The target is a carboxypeptidase regulatory-like domain-containing protein from Planctomycetota.

Target sequence: MRLPTAQRLALLAGVCLSGVACSEQGPPRKETYPVTGQVYVDGAPANYLAVTCHDTKGMDAAMPTVSSAFTGEDGGFSISTYESGDGVPAGDYVLTFMWGQKEAFSGRYGGPDKLNNRYTDPKDAPVRFTVEAGKPTDLGRIELTKK

Starting binder: DMIIRILQRILRRMIKAFSMMVDIPDFQIKVTKKELRKQEKKPSSTKKTLASIRRYLRYLRRERRRTHRRMMIAKAMLAILL

Here is the predicted structure of the unmutated complex.
């Protein structure tokens, strides 16, 4: 039996209000600058592929960050560090790529990697770039292969 | 009811979006945990360095919980409207 529309809307309003929570103070933040691109595998856009930035100098011990993204259906991505799409701190980076999947029941993203770990080692990374303060970075189309 | 159908459509889109958004901090946690283990093995790592990485890991876990909670709330709201 369905509840009346007014009761359903009232319960909905109550649930909405219970979802408003105070923000907790996070760690100190670095300034970030947009970084975007597209990933193609064997000439087709790669959907839901994990992209990770690795600082060539190693993780900053004073202000650690991890910058990463997942590609969309068109292969496009916008890198996130603290907030969705906020970009990457200034510095020199390489990208690694891992093309997993969401598991049916757990919903967790994991392996096996469709790229057979070809692009997961930062020491052998195919893409190197520099993020300059105050400038967005467009990495363009990144071409990978399953071989 | 038209209002109910509109709200259901919005909620389904929100649930899908939040489900995808949980993966970002979850992945960042995995990378950060790997780095923490690496630093713990280094004799040159300071207590300050380890504490900083652990603070960042706590932040990432809070962000994952926040996004997951938003997803669960949206699912509860949809269930009320079904």
């Amino acid at each position: 039996m369905r509840l009346p529309t007014a009761q359903r809307l009232a319960l909905l309003a109550g649930v909405c209000l219970s979802g408003v929570a105070c923000s907790e103070q996070g760690p100190p933040r670095k300034e970030t600058y947009p970084v975007t691109g597209q990933v193609y595998v064997d000439g087709a856009p790669a959907n839901y592929l994990a992209v990770t930035c690795h600082d060539t100098k190693g993780m900053d011990a004073a202000m650690p960050t991890v910058s990463s993204a997942f590609t969309g259906e068109d292969g496009g991505f916008s890198i996130s560090t603290y907030e969705s799409g906020d970009g990457v701190p200034a510095g020199d980076y390489v990208l690694t790529f891992m093309w997993g999947q969401k598991e049916a029941f757990s919903g967790r993203y994991g392996g096996p990697d469709k790229l057979n770990n070809r692009y997961t080692d930062p020491k052998d990374a195919p893409v190197r770039f520099t993020v300059e303060a105050g400038k967005p970075t467009d990495l363009g189309r990144i071409e990978l292969t399953k071989k | 009811d038209m209002i109910i159908r509109i709200l259901q459509r919005i909620l389904r889109r929100m649930i899908k979006a939040f489900s995808m958004m949980v993966d970002i901090p979850d992945f960042q946690i995995k990378v950060t945990k790997k780095e923490l283990r690496k630093q713990e093995k280094k004799p040159s790592s300071t207590k300050k360095t380890l504490a900083s990485i652990r603070r960042y890991l706590r932040y990432l876990r809070r962000e994952r919980r926040r996004t997951h909670r938003r997803m669960m709330i949206a699912k509860a709201m949809l269930a009320i409207l079904l």

Every structure and every effect on binding described here is predicted by computation rather than measured.

## Mutant 1: the C-terminus

What happens when the binder's last residue becomes polar, with L82→Q?

Result: The predicted effect is neutral, so the starting binder remains the working design. The backbone of L82 hydrogen-bonds to target R2, and that of Q82 to target R8 instead. Any amino acid offers such a bond, which may explain the tolerance.

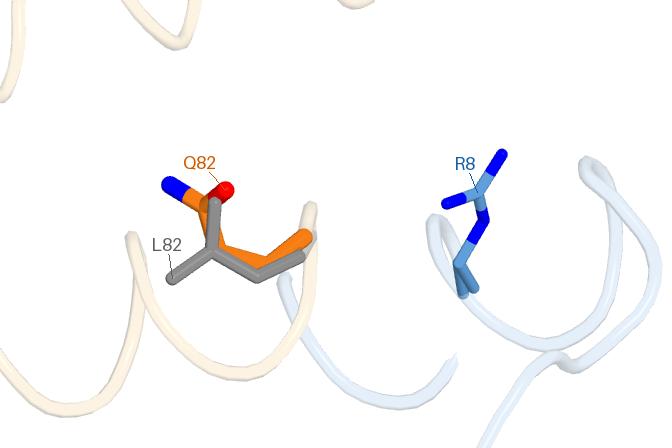
L82→Q beside target R8, with the old side chain in gray, the new one in orange and target residues in blue. Here and below, any dashes link polar atoms that lie close in one sampled model; the description keeps to bonds found in a majority of the models.

## Mutant 2: positions 55 and 73

How do R55→M and I73→V, both in the binder's second helix, affect binding?

Result: Predicted binding is about the same, and neither change is kept. M55 lies against target P27 as arginine did, suggesting that this contact needs no charge. The shorter V73 only grazes target V15 and G19, loosening isoleucine's contact with G19. Elsewhere, binder K16 gains a salt bridge to target E73.

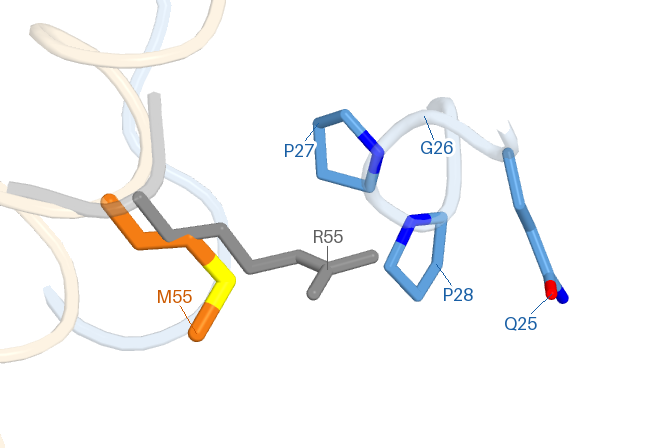
R55→M with target Q25, G26, P27 and P28.

## Mutant 3: position 20

What does M20→Q do in the binder's first helix?

Result: It is predicted to improve binding, and this mutant becomes the working design. Methionine rests against target Y48, whereas glutamine makes only slight contact with it in this model. A polar amide may suit a partly exposed site better, but the contacts do not explain the gain.

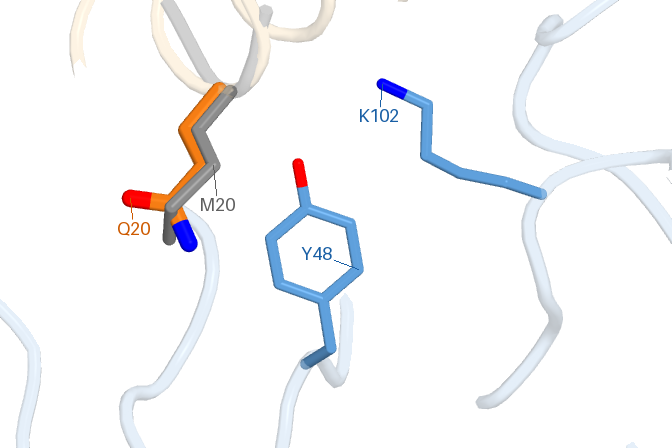
M20→Q with target Y48 and K102.

## Mutant 4: position 31

Does V31→I, a slightly larger side chain in the first helix, alter binding?

Result: No real difference is predicted, and V31 stays. Isoleucine keeps valine's contact with target V66 and also reaches target T52. Binder Q28 gains a hydrogen bond to target S68, while binder S52 loses one to the backbone of target A62. There seems to be room for the extra carbon, but no reward.

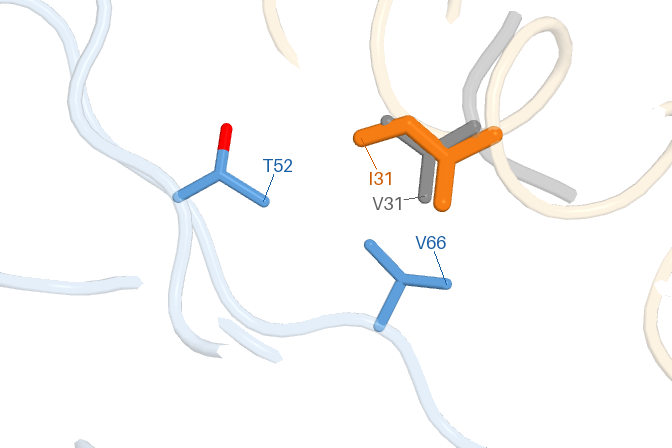
V31→I with target T52 and V66.

## Mutant 5: position 81

What follows from L81→K at the end of the second helix?

Result: The predicted effect is negative, so L81 is retained. Leucine sits against target L12, and its backbone hydrogen-bonds to target R8. Lysine loses both interactions and merely brushes target R2 and R8, while binder I4 parts from target T5. A positive charge is probably a poor match for a greasy helix bordered by arginines.

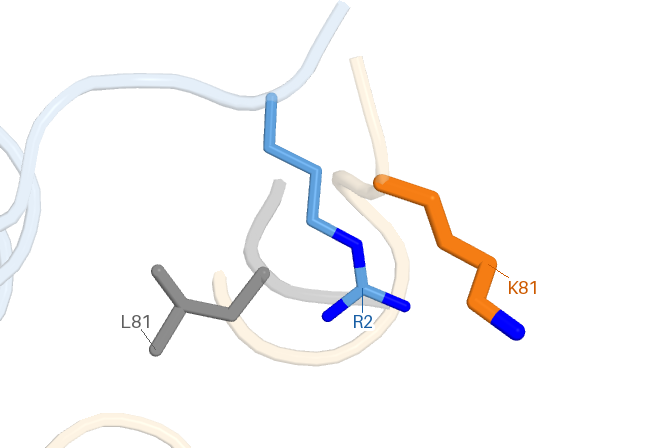
L81→K near target R2, with the old binder laid onto the new pose.

## Mutant 6: positions 19 and 53

How does the binder fare with S19→E in the first helix and I53→F in the second?

Result: The pair is predicted to impair binding and is dropped. S19 hydrogen-bonds to target K102 through both backbone and side chain; glutamate keeps neither bond, despite its complementary charge. F53 extends isoleucine's contact with target P64 to M59 and A61, but binder Y56 loses its packing against target V66. Either change could be responsible.

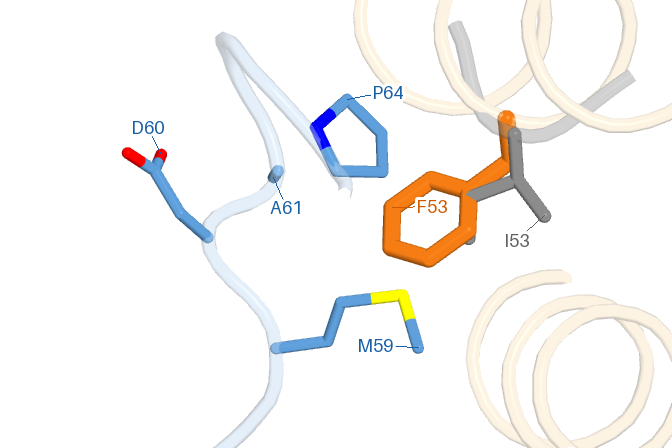
I53→F with target M59, D60, A61 and P64.

## Mutant 7: position 55

What is the effect of R55→H in the second helix?

Result: The prediction hardly moves, and R55 stays. In the working design, arginine only skims target P27, P28 and A62, while histidine settles against P27. With methionine also tolerated in mutant 2, this position appears to accept quite different side chains.

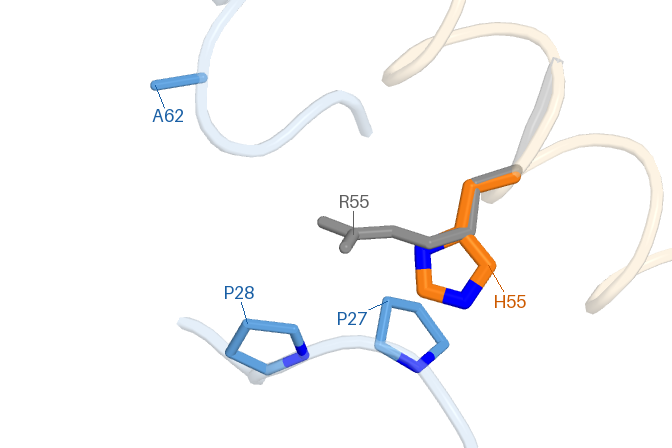
R55→H with target P27, P28 and A62.

## Mutant 8: position 19

What does S19→N do on its own?

Result: Its predicted effect is neutral, so serine remains. Asparagine preserves the bond from the binder's backbone to target K102 but loses the side-chain hydrogen bond. That side-chain bond therefore looks dispensable, and its loss alone is unlikely to explain mutant 6.

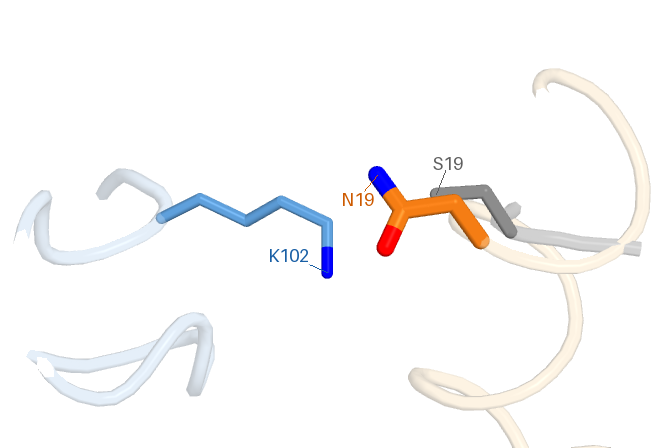
S19→N beside target K102.

## Mutant 9: positions 28 and 56

What happens with Q28→Y in the first helix and Y56→W in the second?

Result: The predicted effect is strongly negative, and both changes are discarded. In the working design, Q28 hydrogen-bonds to the target backbone at V66 and S80, while Y56 lies along target P64, T65 and V66 and also bonds to the V66 backbone. The mutant cannot be placed reliably on the target, so its contacts are unknown. Larger rings may crowd this shared site, though neither change can be singled out.

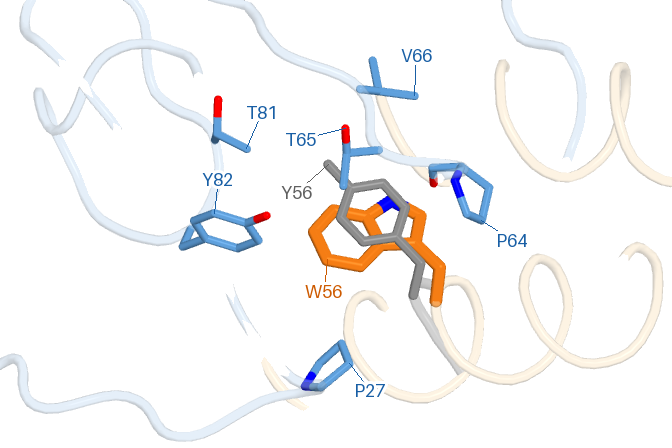
Y56→W with target P27, P64, T65, V66, T81 and Y82.

## Mutant 10: positions 64 and 82

What comes of combining R64→K in the second helix with the terminal L82→Q?

Result: Together they are predicted to improve binding, and both join M20→Q in the working design. Binder R64 sits close to the like charge of target R108, whereas K64 has no persistent target contact. Residue 82 stays at the fringe, near target R2. Binder D23, I24 and F27 gain contacts with target Y109, S68 and M98 respectively, although some hydrogen bonds to the target backbone disappear.

Relief of repulsion is a plausible cause, since L82→Q alone was neutral in mutant 1. However, that was a different background, and R64→K is never tested alone.

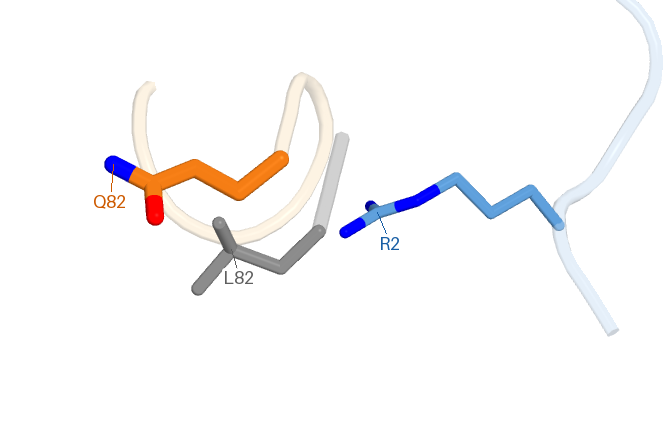
L82→Q beside target R2.

## Mutant 11: positions 27 and 38

How do F27→V and K38→R in the first helix affect binding?

Result: Binding is predicted to stay about level, and neither change is adopted. F27 spans target A50, F70, M98 and Y109; valine keeps F70 and otherwise meets target T52 and S68. Residue 38 has no lasting target contact in either form. A smaller hydrophobic group seems able to serve at 27, at least in this pairing.

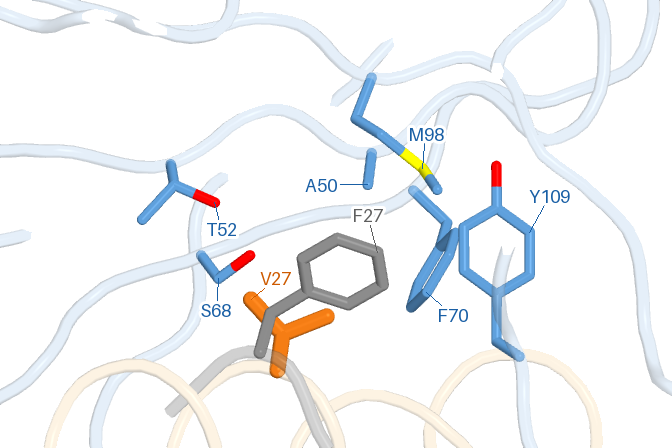
F27→V with target A50, T52, S68, F70, M98 and Y109.

## Mutant 12: position 26

What does the charge reversal D26→R do in the first helix?

Result: This change is predicted to impair binding, so D26 stays. Aspartate makes no stable contact with the target. Arginine reaches target G107 and hydrogen-bonds to its backbone, but also brings a positive charge close to target K102. Repulsion may outweigh the new bond, and binder Q20, D23 and I24 lose contacts with target Y48, Y109 and S68 respectively.

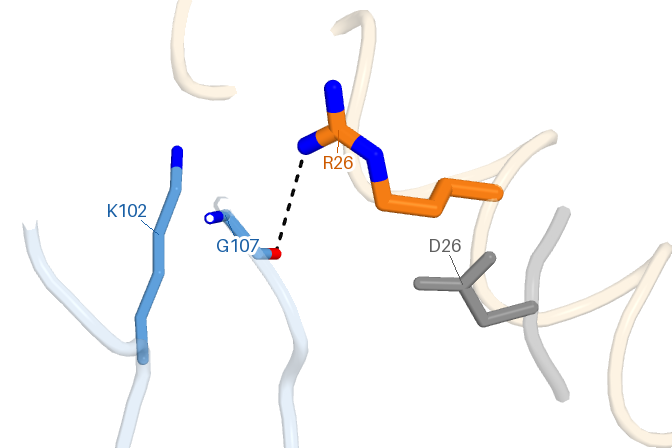
D26→R with target K102 and G107.

## Mutant 13: position 80

Does I80→M, near the end of the second helix, make a difference?

Result: The predicted effect is negligible, and I80 is retained. Isoleucine nestles against R8, L11 and L12 of the target's helix. Methionine keeps only L11, while binder I3 picks up target L9. Remaining hydrophobic may be enough here.

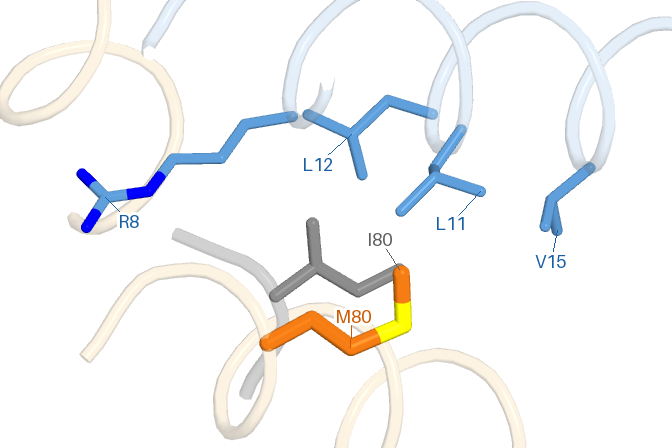
I80→M with target R8, L11, L12 and V15.

## Mutant 14: position 21

How does the binder respond to M21→R in the first helix?

Result: Predicted binding is essentially unchanged, and M21 stays. Methionine just reaches target S84, and arginine lies more fully against it without forming a salt bridge. This edge of the interface appears to tolerate a positive charge.

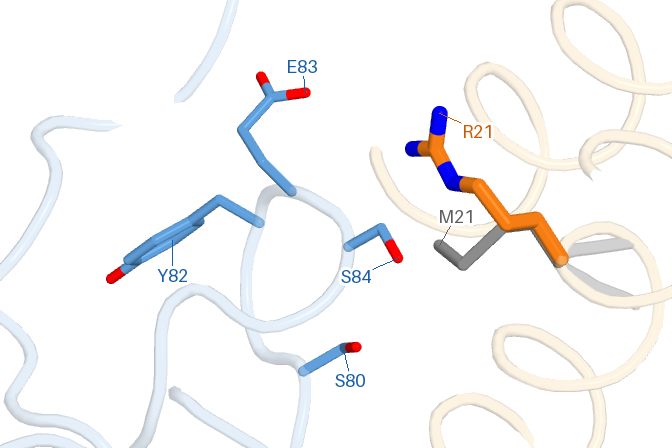
M21→R with target S80, Y82, E83 and S84.

## Mutant 15: positions 28 and 59

What is the effect of Q28→L in the first helix with Y59→M in the second?

Result: The predicted effect is negative, and the pair is set aside. Q28 in the working design hydrogen-bonds to the target backbone at V66 and T81. Leucine touches target V66, S67, S68 and T81 but cannot make those bonds. M59 keeps tyrosine's contact with target P27 and trades G26 for R29 and Y82. Covering backbone groups without bonding to them could be costly, but the two changes cannot be separated.

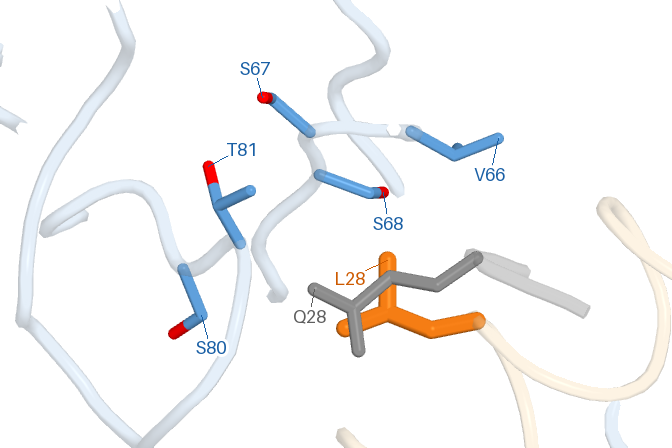
Q28→L with target V66, S67, S68, S80 and T81.

## Mutant 16: position 23

What does the charge reversal D23→R do in the first helix?

Result: It is predicted to impair binding severely, and D23 is kept. Aspartate forms a salt bridge with target K102, hydrogen-bonds to target Y48 and lies against target F70 and Y109. Arginine still bonds to Y48 and touches F70, but loses Y109 and the salt bridge. The backbone bond from binder S19 to K102 goes too. As in mutant 12, the region around K102 seems to resist added positive charge.

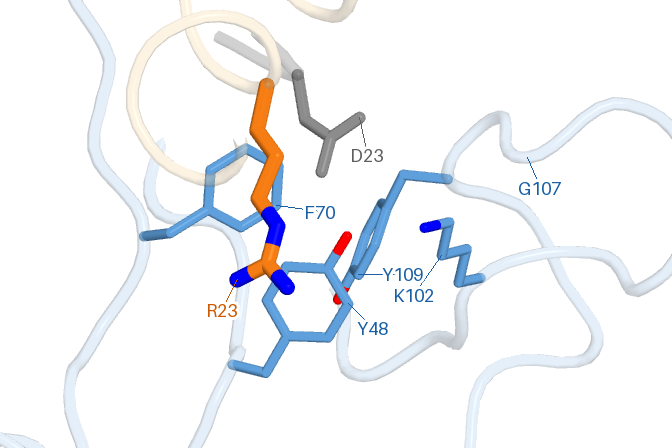
D23→R with target Y48, F70, K102, G107 and Y109.

## Mutant 17: position 49

What happens with T49→D in the second helix?

Result: The prediction shows little difference, so T49 remains. Aspartate rests against target A61 just as threonine does. Binder T32 and I53 gain contact with target M59, and binder S52 bonds to the backbone of target A62, without a clear predicted benefit.

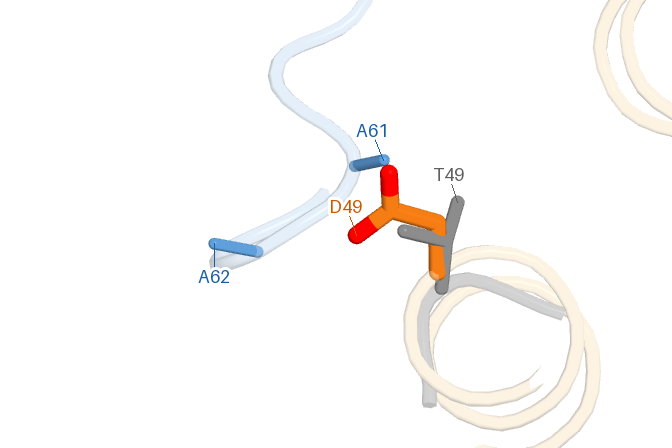
T49→D with target A61 and A62.

## The resulting design

The best design overall is mutant 10, which carries M20→Q, R64→K and L82→Q. It is predicted to bind far better than the starting binder, and its interface is modelled with confidence. In this model, binder Q20 lies against target Y48 and hydrogen-bonds to it through its own backbone.

Final binder: DMIIRILQRILRRMIKAFSQMVDIPDFQIKVTKKELRKQEKKPSSTKKTLASIRRYLRYLRREKRRTHRRMMIAKAMLAILQ

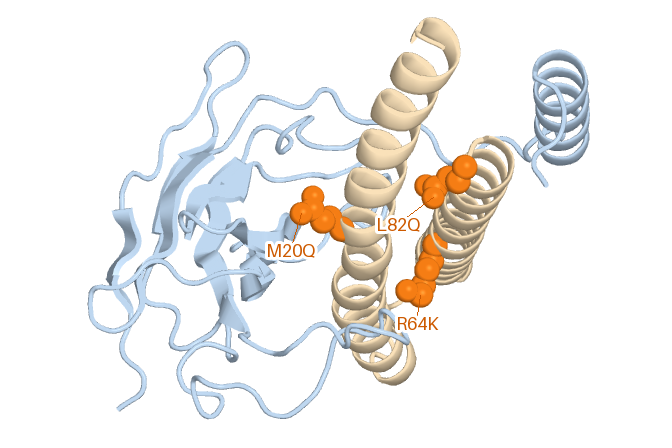
The whole final complex, with the target in pale blue, the binder in pale orange and side chains that differ from the start as orange spheres.

## What this target wants

The predictions most clearly favor aspartate at binder position 23, paired with target K102 and bonded to target Y48. They disfavor arginine at 23 or 26, and prefer glutamine to methionine at 20. Lysine at 64 is favored together with glutamine at 82, possibly because it avoids target R108.

Around target V66, the predictions favor keeping binder Q28 and Y56, whose side chains bond to the target backbone, along with Y59 against target P27. The evidence comes from paired changes, so each residue's share is uncertain.

Hydrophobic side chains carry much of the remaining modelled interface: binder I24 and F27 against target F70, V31 against target V66, and M77, I80 and L81 along the target's helix. Hydrophobic replacements are tolerated at 27, 31 and 80, whereas lysine at 81 is disfavored. Binder positions 21, 49, 55 and 82 appear permissive. Overall, the predictions reward compatible charges and preserved bonds to the target backbone more reliably than extra contact.